Interviewer: What is the target, and where does the antibody meet it?

Designer: It is a DUF1311 domain-containing protein from Cronobacter. The site is mostly helical, mixing charged and hydrophobic patches. All the complexes are models, so every binding outcome is a prediction, not a measurement.

Interviewer: The target reads: MGTLNDRSQRALKNAFEAKLSEINAFDFTRWWRGTQAQKDQMISTLKKNQAAWLSYRDDYCGLVTTADQGTHAFSENMLSCILNMNSEREKALLAIQPAPAE

The starting antibody Fv reads: VH: QVQLKESGPGLVAPSQSLSITCTVSGFSLSDAKIHWVRQPPGKGLEWLGVILQLGVAFYNSALMSRVSISKDNSKSQVFLKMKSLQTDDTAMYYCARLPTEYDYDDDDKSYWGQGTSVTVSS VL: QAVVTQESALTTSPGETVTLTCRSSTGAVAEVSYVNWVQEKPDHLFTGLIGGFNTRFPGVPARFSGSLIGDKAALTITGAQTEDEAIYFCALQFFFIWVFGGGTKLTVL

Modelled complex:
């Protein structure tokens, strides 16, 4: 219960930080007309996108559990929603790649 | 600059209702969650509830039958309403923008209003 | 509902190191519990110190640090100062739901 939440939250945080590191390490001169400003903006945009997604997750799982508020089912249903959302977000983060497609 | 300011009635008679308005500036309510917290005299903090970015509210389970939180994004206002007040509802009442789980922006920190005093007395 | 427990009061002296703790009734406090520490000074002045269990907010003195010790969160003041006399609250998050501890009154003599 708490262990599953801890693992899911850590996996999501690690996936996000790994993606930031991948972009930071990428040689931006490999982009068409690449500049440092473009790379900095990609990093800034990813950070903002993740913050917005966390808000979306909270709003969505809040909607999913609205009827459960004040019942024994609330924590379990919230956790289930969050675990599913986190798993899908990890996959979405993998799709963000700085390297050009071949 | 992020600011929050509470405005409430000061004195409320027992069994009556309380309305407090939190006016925010320096950010959009559509971008932030706003929490309500109270502090009875000489005691610690009690979380009352939160209103999410899209307007769904969640409450402290011990108080949820008496508490309602709503907002008006266009007026930059968040509203706390409580019914059936008793003397032990006497407290300082705060609205706050609290940090997210993780955010790498410098502005992801706690912002508290200065609070408004509510006394429940005959 | 979780209960968050803190020491009621601690006394220290200027220059000493003091550690405040924060315990949850629901289990061990983890990195992803995203513990927050808040300082209350007279007159109801609340200042955020630490978020994400160990991240100091901008403008907070370096003598404040957050950590995990065993199954608890900890706030350590290294070289306490007289202006650090205050009430310190920790809070745990279950996503957008917050639970505050009872607060620790720190006296600096």
């Amino acid at each position: 219960m708490g262990t599953l939440n801890d693992r899911s939250q850590r996996a999501l945080k690690n996936a996000f930080e790994a993606k930031l590191s991948e972009i930071n390490a990428f040689d931006f001169t490999r982009w068409w007309r690449g500049t440092q400003a473009q790379k900095d903006q990609m990093i800034s945009t990813l950070k903002k996108n993740q913050a917005a997604w966390l808000s979306y997750r909270d709003d969505y799982c809040g909607l999913v559990t609205t009827a459960d508020q004040g019942t024994h089912a609330f924590s379990e249903n919230m956790l289930s929603c969050i675990l599913n959302m986190n798993s899908e977000r990890e996959k979405a983060l993998l799709a963000i790649q700085p390297a050009p497609a071949e | 600059q992020v600011q929050l300011k509470e405005s409430g009635p000061g004195l409320v008679a027992p069994s009556q209702s309380l309305s407090i308005t939190c006016t925010v500036s320096g950010f959009s309510l559509s971008d932030a969650k706003i929490h309500w917290v109270r502090q009875p005299p000489g005691k610690g903090l009690e979380w009352l509830g939160v209103i999410l970015q899209l307007g769904v509210a969640f409450y402290n389970s011990a108080l949820m039958s008496r508490v309602s939180i709503s907002k008006d994004n266009s007026k930059s206002q968040v509203f706390l309403k409580m019914k059936s007040l008793q003397t032990d509802d006497t407290a300082m009442y705060y609205c706050a923008r609290l940090p997210t789980e993780y955010d790498y922006d410098d502005d992801d920190k706690s912002y508290w209003g200065q609070g408004t005093s509510v006394t429940v007395s005959s | 509902q979780a209960v968050v427990t803190q020491e009621s009061a601690l006394t220290t002296s200027p220059g000493e190191t003091v550690t405040l703790t924060c315990r949850s009734s629901t289990g061990a406090v983890a990195e992803v519990s995203y513990v927050n520490w808040v300082q209350e000074k007279p007159d109801h002045l609340f200042t955020g110190l630490i978020g994400g269990f160990n991240t100091r907010f901008p403008g907070v003195p370096a003598r404040f640090s957050g950590s995990l010790i065993g199954d608890k969160a900890a706030l350590t003041i290294t070289g306490a100062q007289t202006e650090d006399e205050a009430i310190y609250f920790c809070a745990l998050q279950f996503f957008f739901i917050w639970v505050f501890g009872g607060g620790t009154k720190l006296t600096v003599l």

How are residues labelled?

Designer: Sequentially along each chain, with H: for heavy, L: for light and no prefix for the target.

Interviewer: What does H:Y104D do in CDR-H3?

Designer: Predicted affinity is about the same. Tyrosine rests against F16, whereas aspartate only grazes K13, so that aromatic contact seems dispensable. The starting sequence remains the working design.

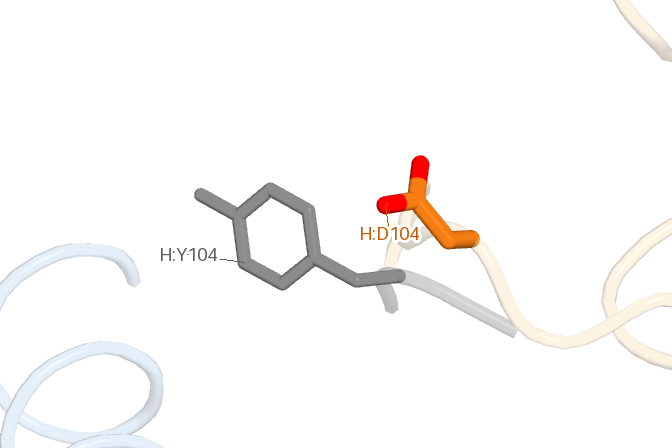
H:Y104D, with the old side chain gray and the new orange; target residues, blue in close-ups, are too distant to appear. The close-ups each come from a single predicted structure, whose polar contacts are dashed; only those that persist from model to model count as bonds in the text.

Interviewer: And H:D103E+H:Y104S?

Designer: Again, no real change is expected. The longer glutamate forms a salt bridge with K13, while serine loses F16. Neither change is kept.

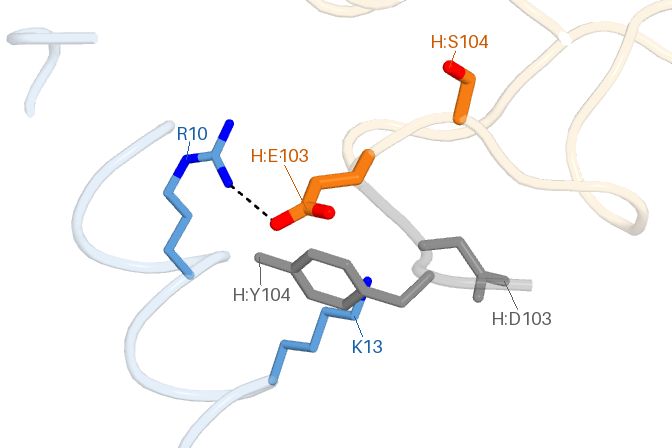
H:D103E+H:Y104S with target R10 and K13.

Interviewer: What about L:I97L in CDR-L3?

Designer: This variant is predicted to bind more tightly and becomes the working design. Both isomers touch F74, but leucine branches farther from the backbone and may fit better. Nearby, L:F94 gains contact with L79.

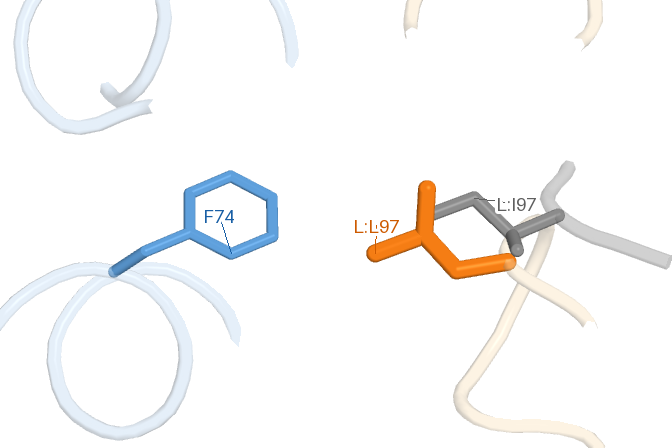
L:I97L with target F74.

Interviewer: How does H:E101R fare?

Designer: It is expected to reduce affinity and is dropped. Glutamate forms a salt bridge with R57 and a hydrogen bond with Q9. Arginine holds neither, plausibly because R57 repels it.

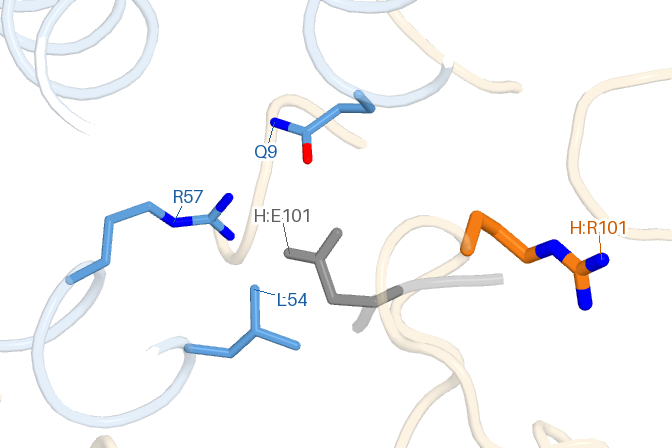
H:E101R with target Q9, L54 and R57.

Interviewer: And L:A30N+L:F96A?

Designer: The pair is predicted to bind more weakly. In CDR-L1, asparagine trades a backbone hydrogen bond with G2 for a bond to D6. In CDR-L3, alanine gives up the ring's packing against D58 and M78, and the pose shifts. Either change could be responsible.

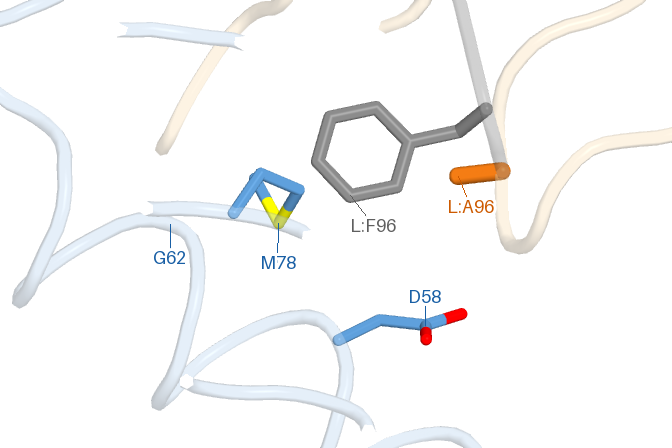
L:F96A with target D58, G62 and M78.

Interviewer: What happens with L:Y34H+L:F96Y?

Designer: Weaker binding is predicted. L:Y96 keeps the ring's contacts and adds a hydrogen bond to D58. However, histidine loses L:Y34's packing along N5, D6 and Q9 and its bond to D6. The H:E101 salt bridge also disappears.

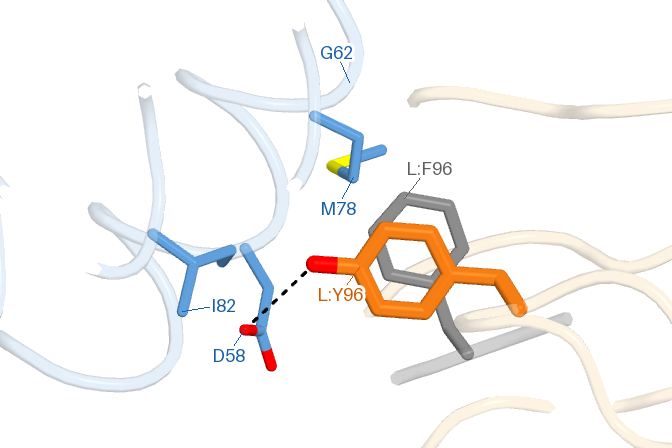
L:F96Y with target D58, G62, M78 and I82.

Interviewer: What about H:V56T+H:F58Q in CDR-H2?

Designer: Together they are expected to enhance affinity, and both join the working design. Valine simply touches L63; threonine, similar in size but bearing a hydroxyl, hydrogen-bonds with D59. Glutamine keeps phenylalanine's contacts with Q69 and F74 while bonding to T65 and the G62 backbone. Satisfying these polar groups may explain the gain.

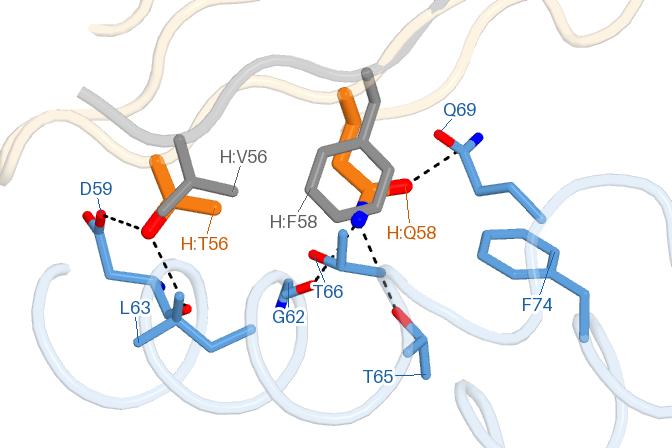
H:V56T+H:F58Q with target D59, G62, T65, Q69 and F74.

Interviewer: And L:E31D?

Designer: Predicted binding hardly moves, so it is not kept. Both acids merely brush T3, leaving little for a shorter side chain to alter.

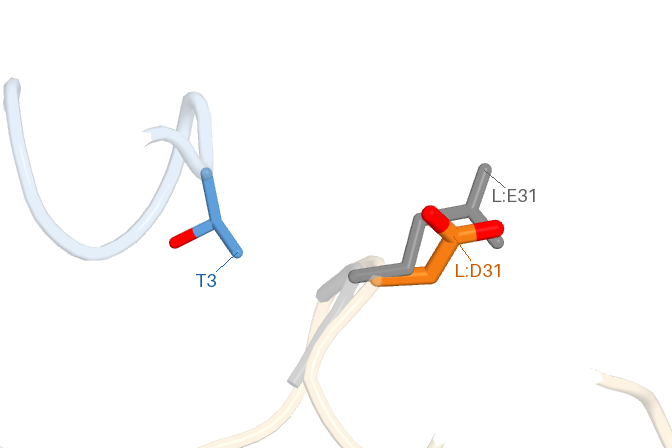
L:E31D with target T3.

Interviewer: How about L:F53W+L:F96M?

Designer: This variant is predicted to bind far more weakly. The bulkier tryptophan in CDR-L2 loses contact with M1. Methionine still reaches D58 and M78, but the pose shifts and L:Y34 loses its bond to D6. A flexible chain may brace this spot less well than a ring.

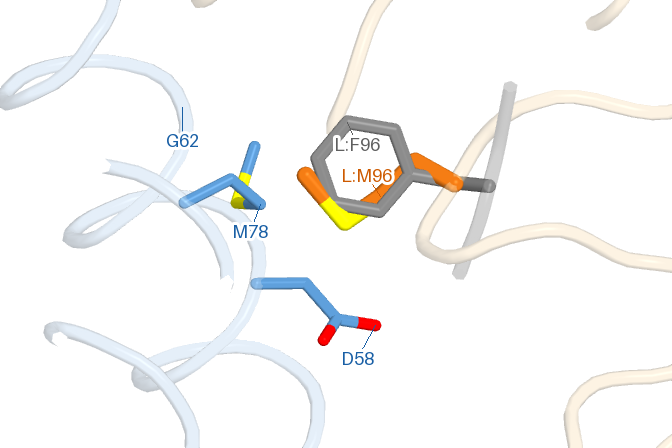
L:F96M with target D58, G62 and M78.

Interviewer: What does H:L52E+H:T56Y do?

Designer: A large reduction in affinity is expected, and the model finds no reliable pose, so the new contacts are unknown. H:L52 lies against D58 and D59, where another acid would probably be repelled. Tyrosine may also be too large for threonine's place beside D59 and G62.

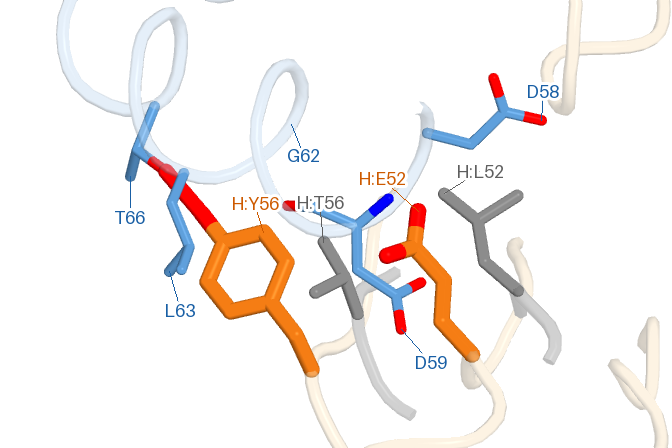
H:L52E+H:T56Y with target D58, D59, G62 and L63.

Interviewer: And H:Y59G+L:F96L?

Designer: Much weaker binding is predicted. Glycine preserves the backbone hydrogen bond to Q69, though it may loosen CDR-H2. Leucine keeps M78 but loses D58, and neighboring L:F94 comes off M78. The two effects cannot be separated.

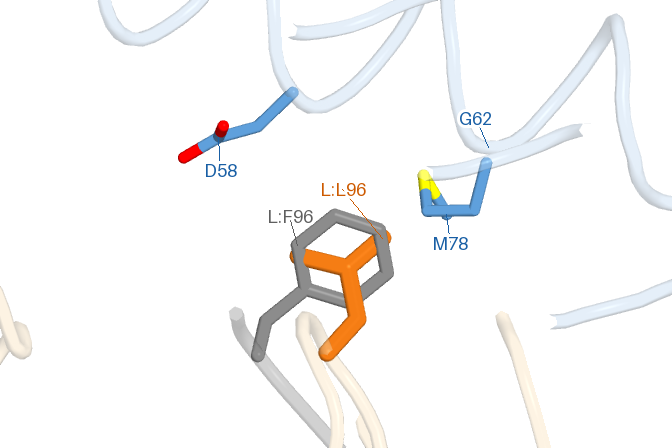
L:F96L with target D58, G62 and M78.

Interviewer: What about H:T56K+L:F96M?

Designer: They are expected to reduce affinity sharply. Lysine bonds to T66 instead of pairing with D59, so threonine's hydrogen bonds there vanish. Methionine again keeps D58 and M78, and again the pose shifts.

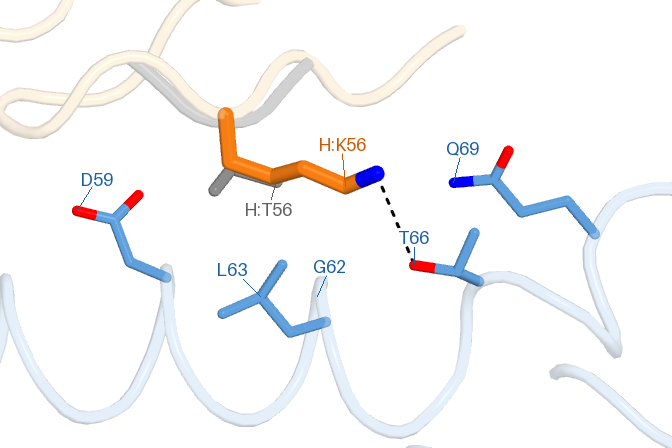
H:T56K with target D59, G62 and T66.

Interviewer: How does H:Q53W+L:L97A turn out?

Designer: It is predicted to bind much more weakly. Tryptophan lies against S55 and D58 but lacks glutamine's hydrogen bond to S55, while H:K33 and H:L52 lose their packing on D58. Alanine appears too short to reach F74. Both changes may contribute.

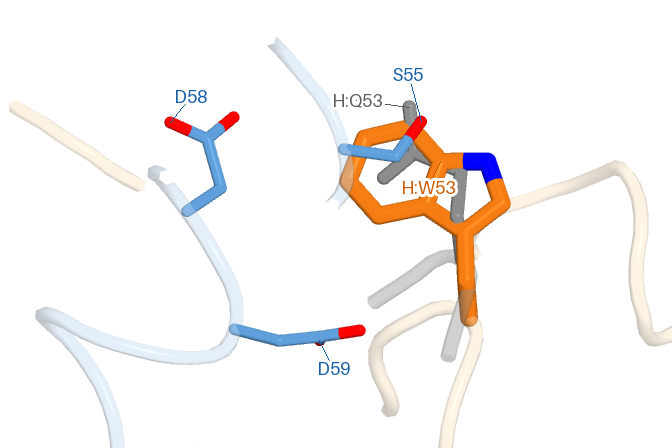
H:Q53W with target S55, D58 and D59.

Interviewer: And H:Y104W+L:T55N?

Designer: Expected affinity is essentially level, and the working design stays. Tryptophan gives up tyrosine's contacts with K13, F16 and L54. L:55, in CDR-L2, has no lasting target contact with either side chain.

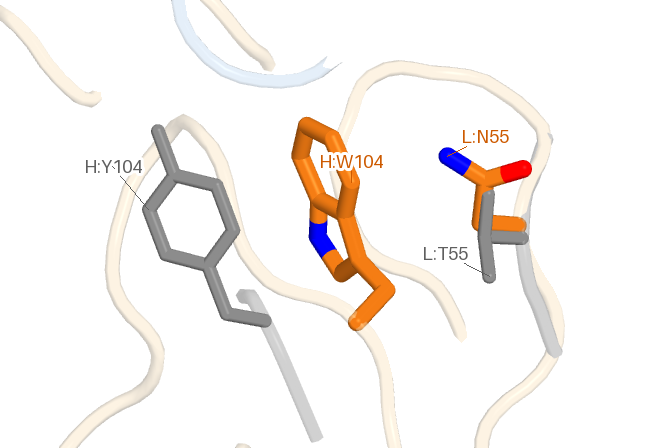
H:Y104W+L:T55N, with no target residue near enough to show.

Interviewer: What about H:L54Y+L:F95S?

Designer: This pair is predicted to bind more weakly. Tyrosine keeps leucine's contact with D59 and adds S55 and Y56. Serine, though, surrenders phenylalanine's packing against N5, M78, L79 and I82. Uncovering that largely hydrophobic patch is the likelier cost.

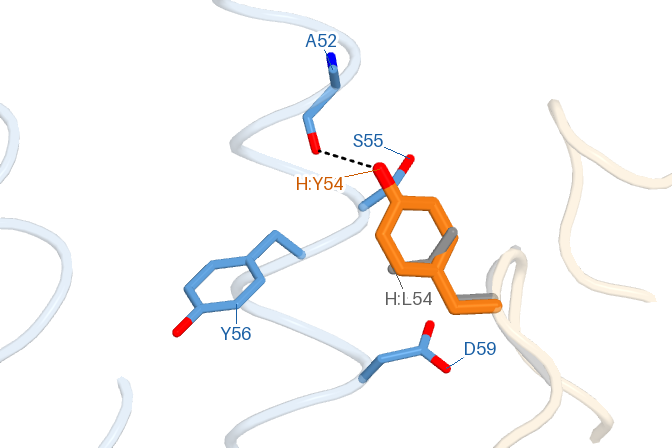
H:L54Y with target S55, Y56 and D59.

Interviewer: And H:Y104R+L:V32W?

Designer: No clear difference in affinity is predicted, so neither is kept. Arginine exchanges tyrosine's packing for a salt bridge with E17. Tryptophan loses valine's backbone bond to N5 and only skims the target.

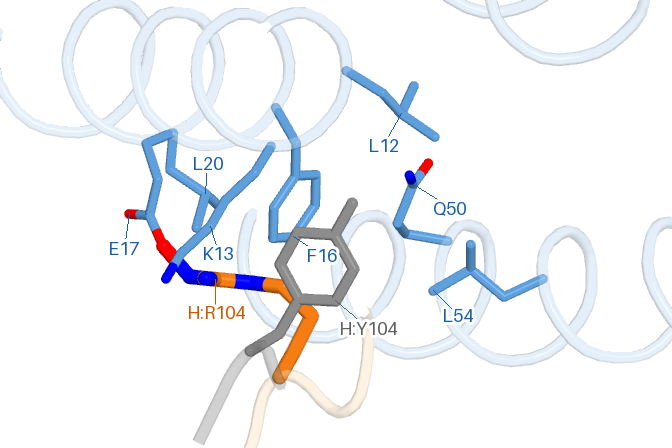
H:Y104R with target K13, F16, E17 and L54.

Interviewer: What does L:A30T do?

Designer: It is expected to reduce affinity. Alanine just grazes T3 and threonine makes no lasting contact, which does little to explain the result.

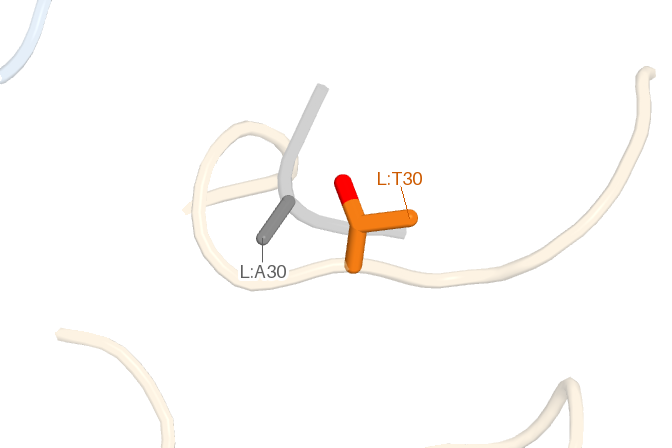
L:A30T, with no target residue near enough to show.

Interviewer: And H:L52F+H:Q58L?

Designer: The variant is predicted to bind more tightly and becomes the working design. Phenylalanine offers D58 and D59 a broader surface than leucine does. H:L58 retains Q69 and F74 but sheds glutamine's hydrogen bonds, suggesting those are not essential. Better packing may account for the pair's gain.

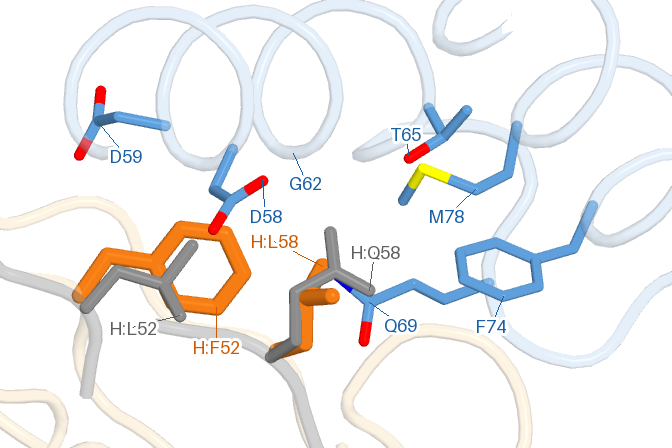
H:L52F+H:Q58L with target D58, D59, Q69 and F74.

Interviewer: Which design is best overall?

Designer: That one, carrying H:L52F+H:V56T+H:F58L+L:I97L. It is predicted to bind far more tightly than the start, with a confidently modeled interface.

Its sequence is: VH: QVQLKESGPGLVAPSQSLSITCTVSGFSLSDAKIHWVRQPPGKGLEWLGVIFQLGTALYNSALMSRVSISKDNSKSQVFLKMKSLQTDDTAMYYCARLPTEYDYDDDDKSYWGQGTSVTVSS VL: QAVVTQESALTTSPGETVTLTCRSSTGAVAEVSYVNWVQEKPDHLFTGLIGGFNTRFPGVPARFSGSLIGDKAALTITGAQTEDEAIYFCALQFFFLWVFGGGTKLTVL

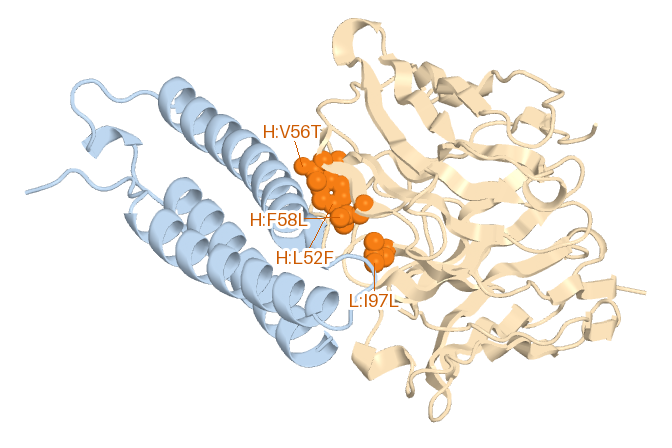
The final complex, with the target pale blue, the binder pale orange and changed side chains as orange spheres.

Interviewer: So what does this target want from a binder?

Designer: The predictions favor close coverage of D58 and D59: a positive charge at H:K33, an uncharged ring at H:F52 and a small hydrogen-bonding side chain at H:T56, with H:Q53 bonding to nearby S55. They also favor leucines at H:58 and L:97 against F74, and phenylalanines at L:95 and L:96 over the M78, L79 and I82 patch. Most of this evidence comes from paired changes, so individual credit is uncertain.

The models argue against arginine at H:101 and enlarging L:A30. An acid at H:52, a long or bulky residue at H:56, shrinking L:95 or L:97, and replacing L:F96 all appear only in variants predicted to bind more weakly. H:104 tolerates very different side chains, and new salt bridges from that part of CDR-H3 bring no predicted gain.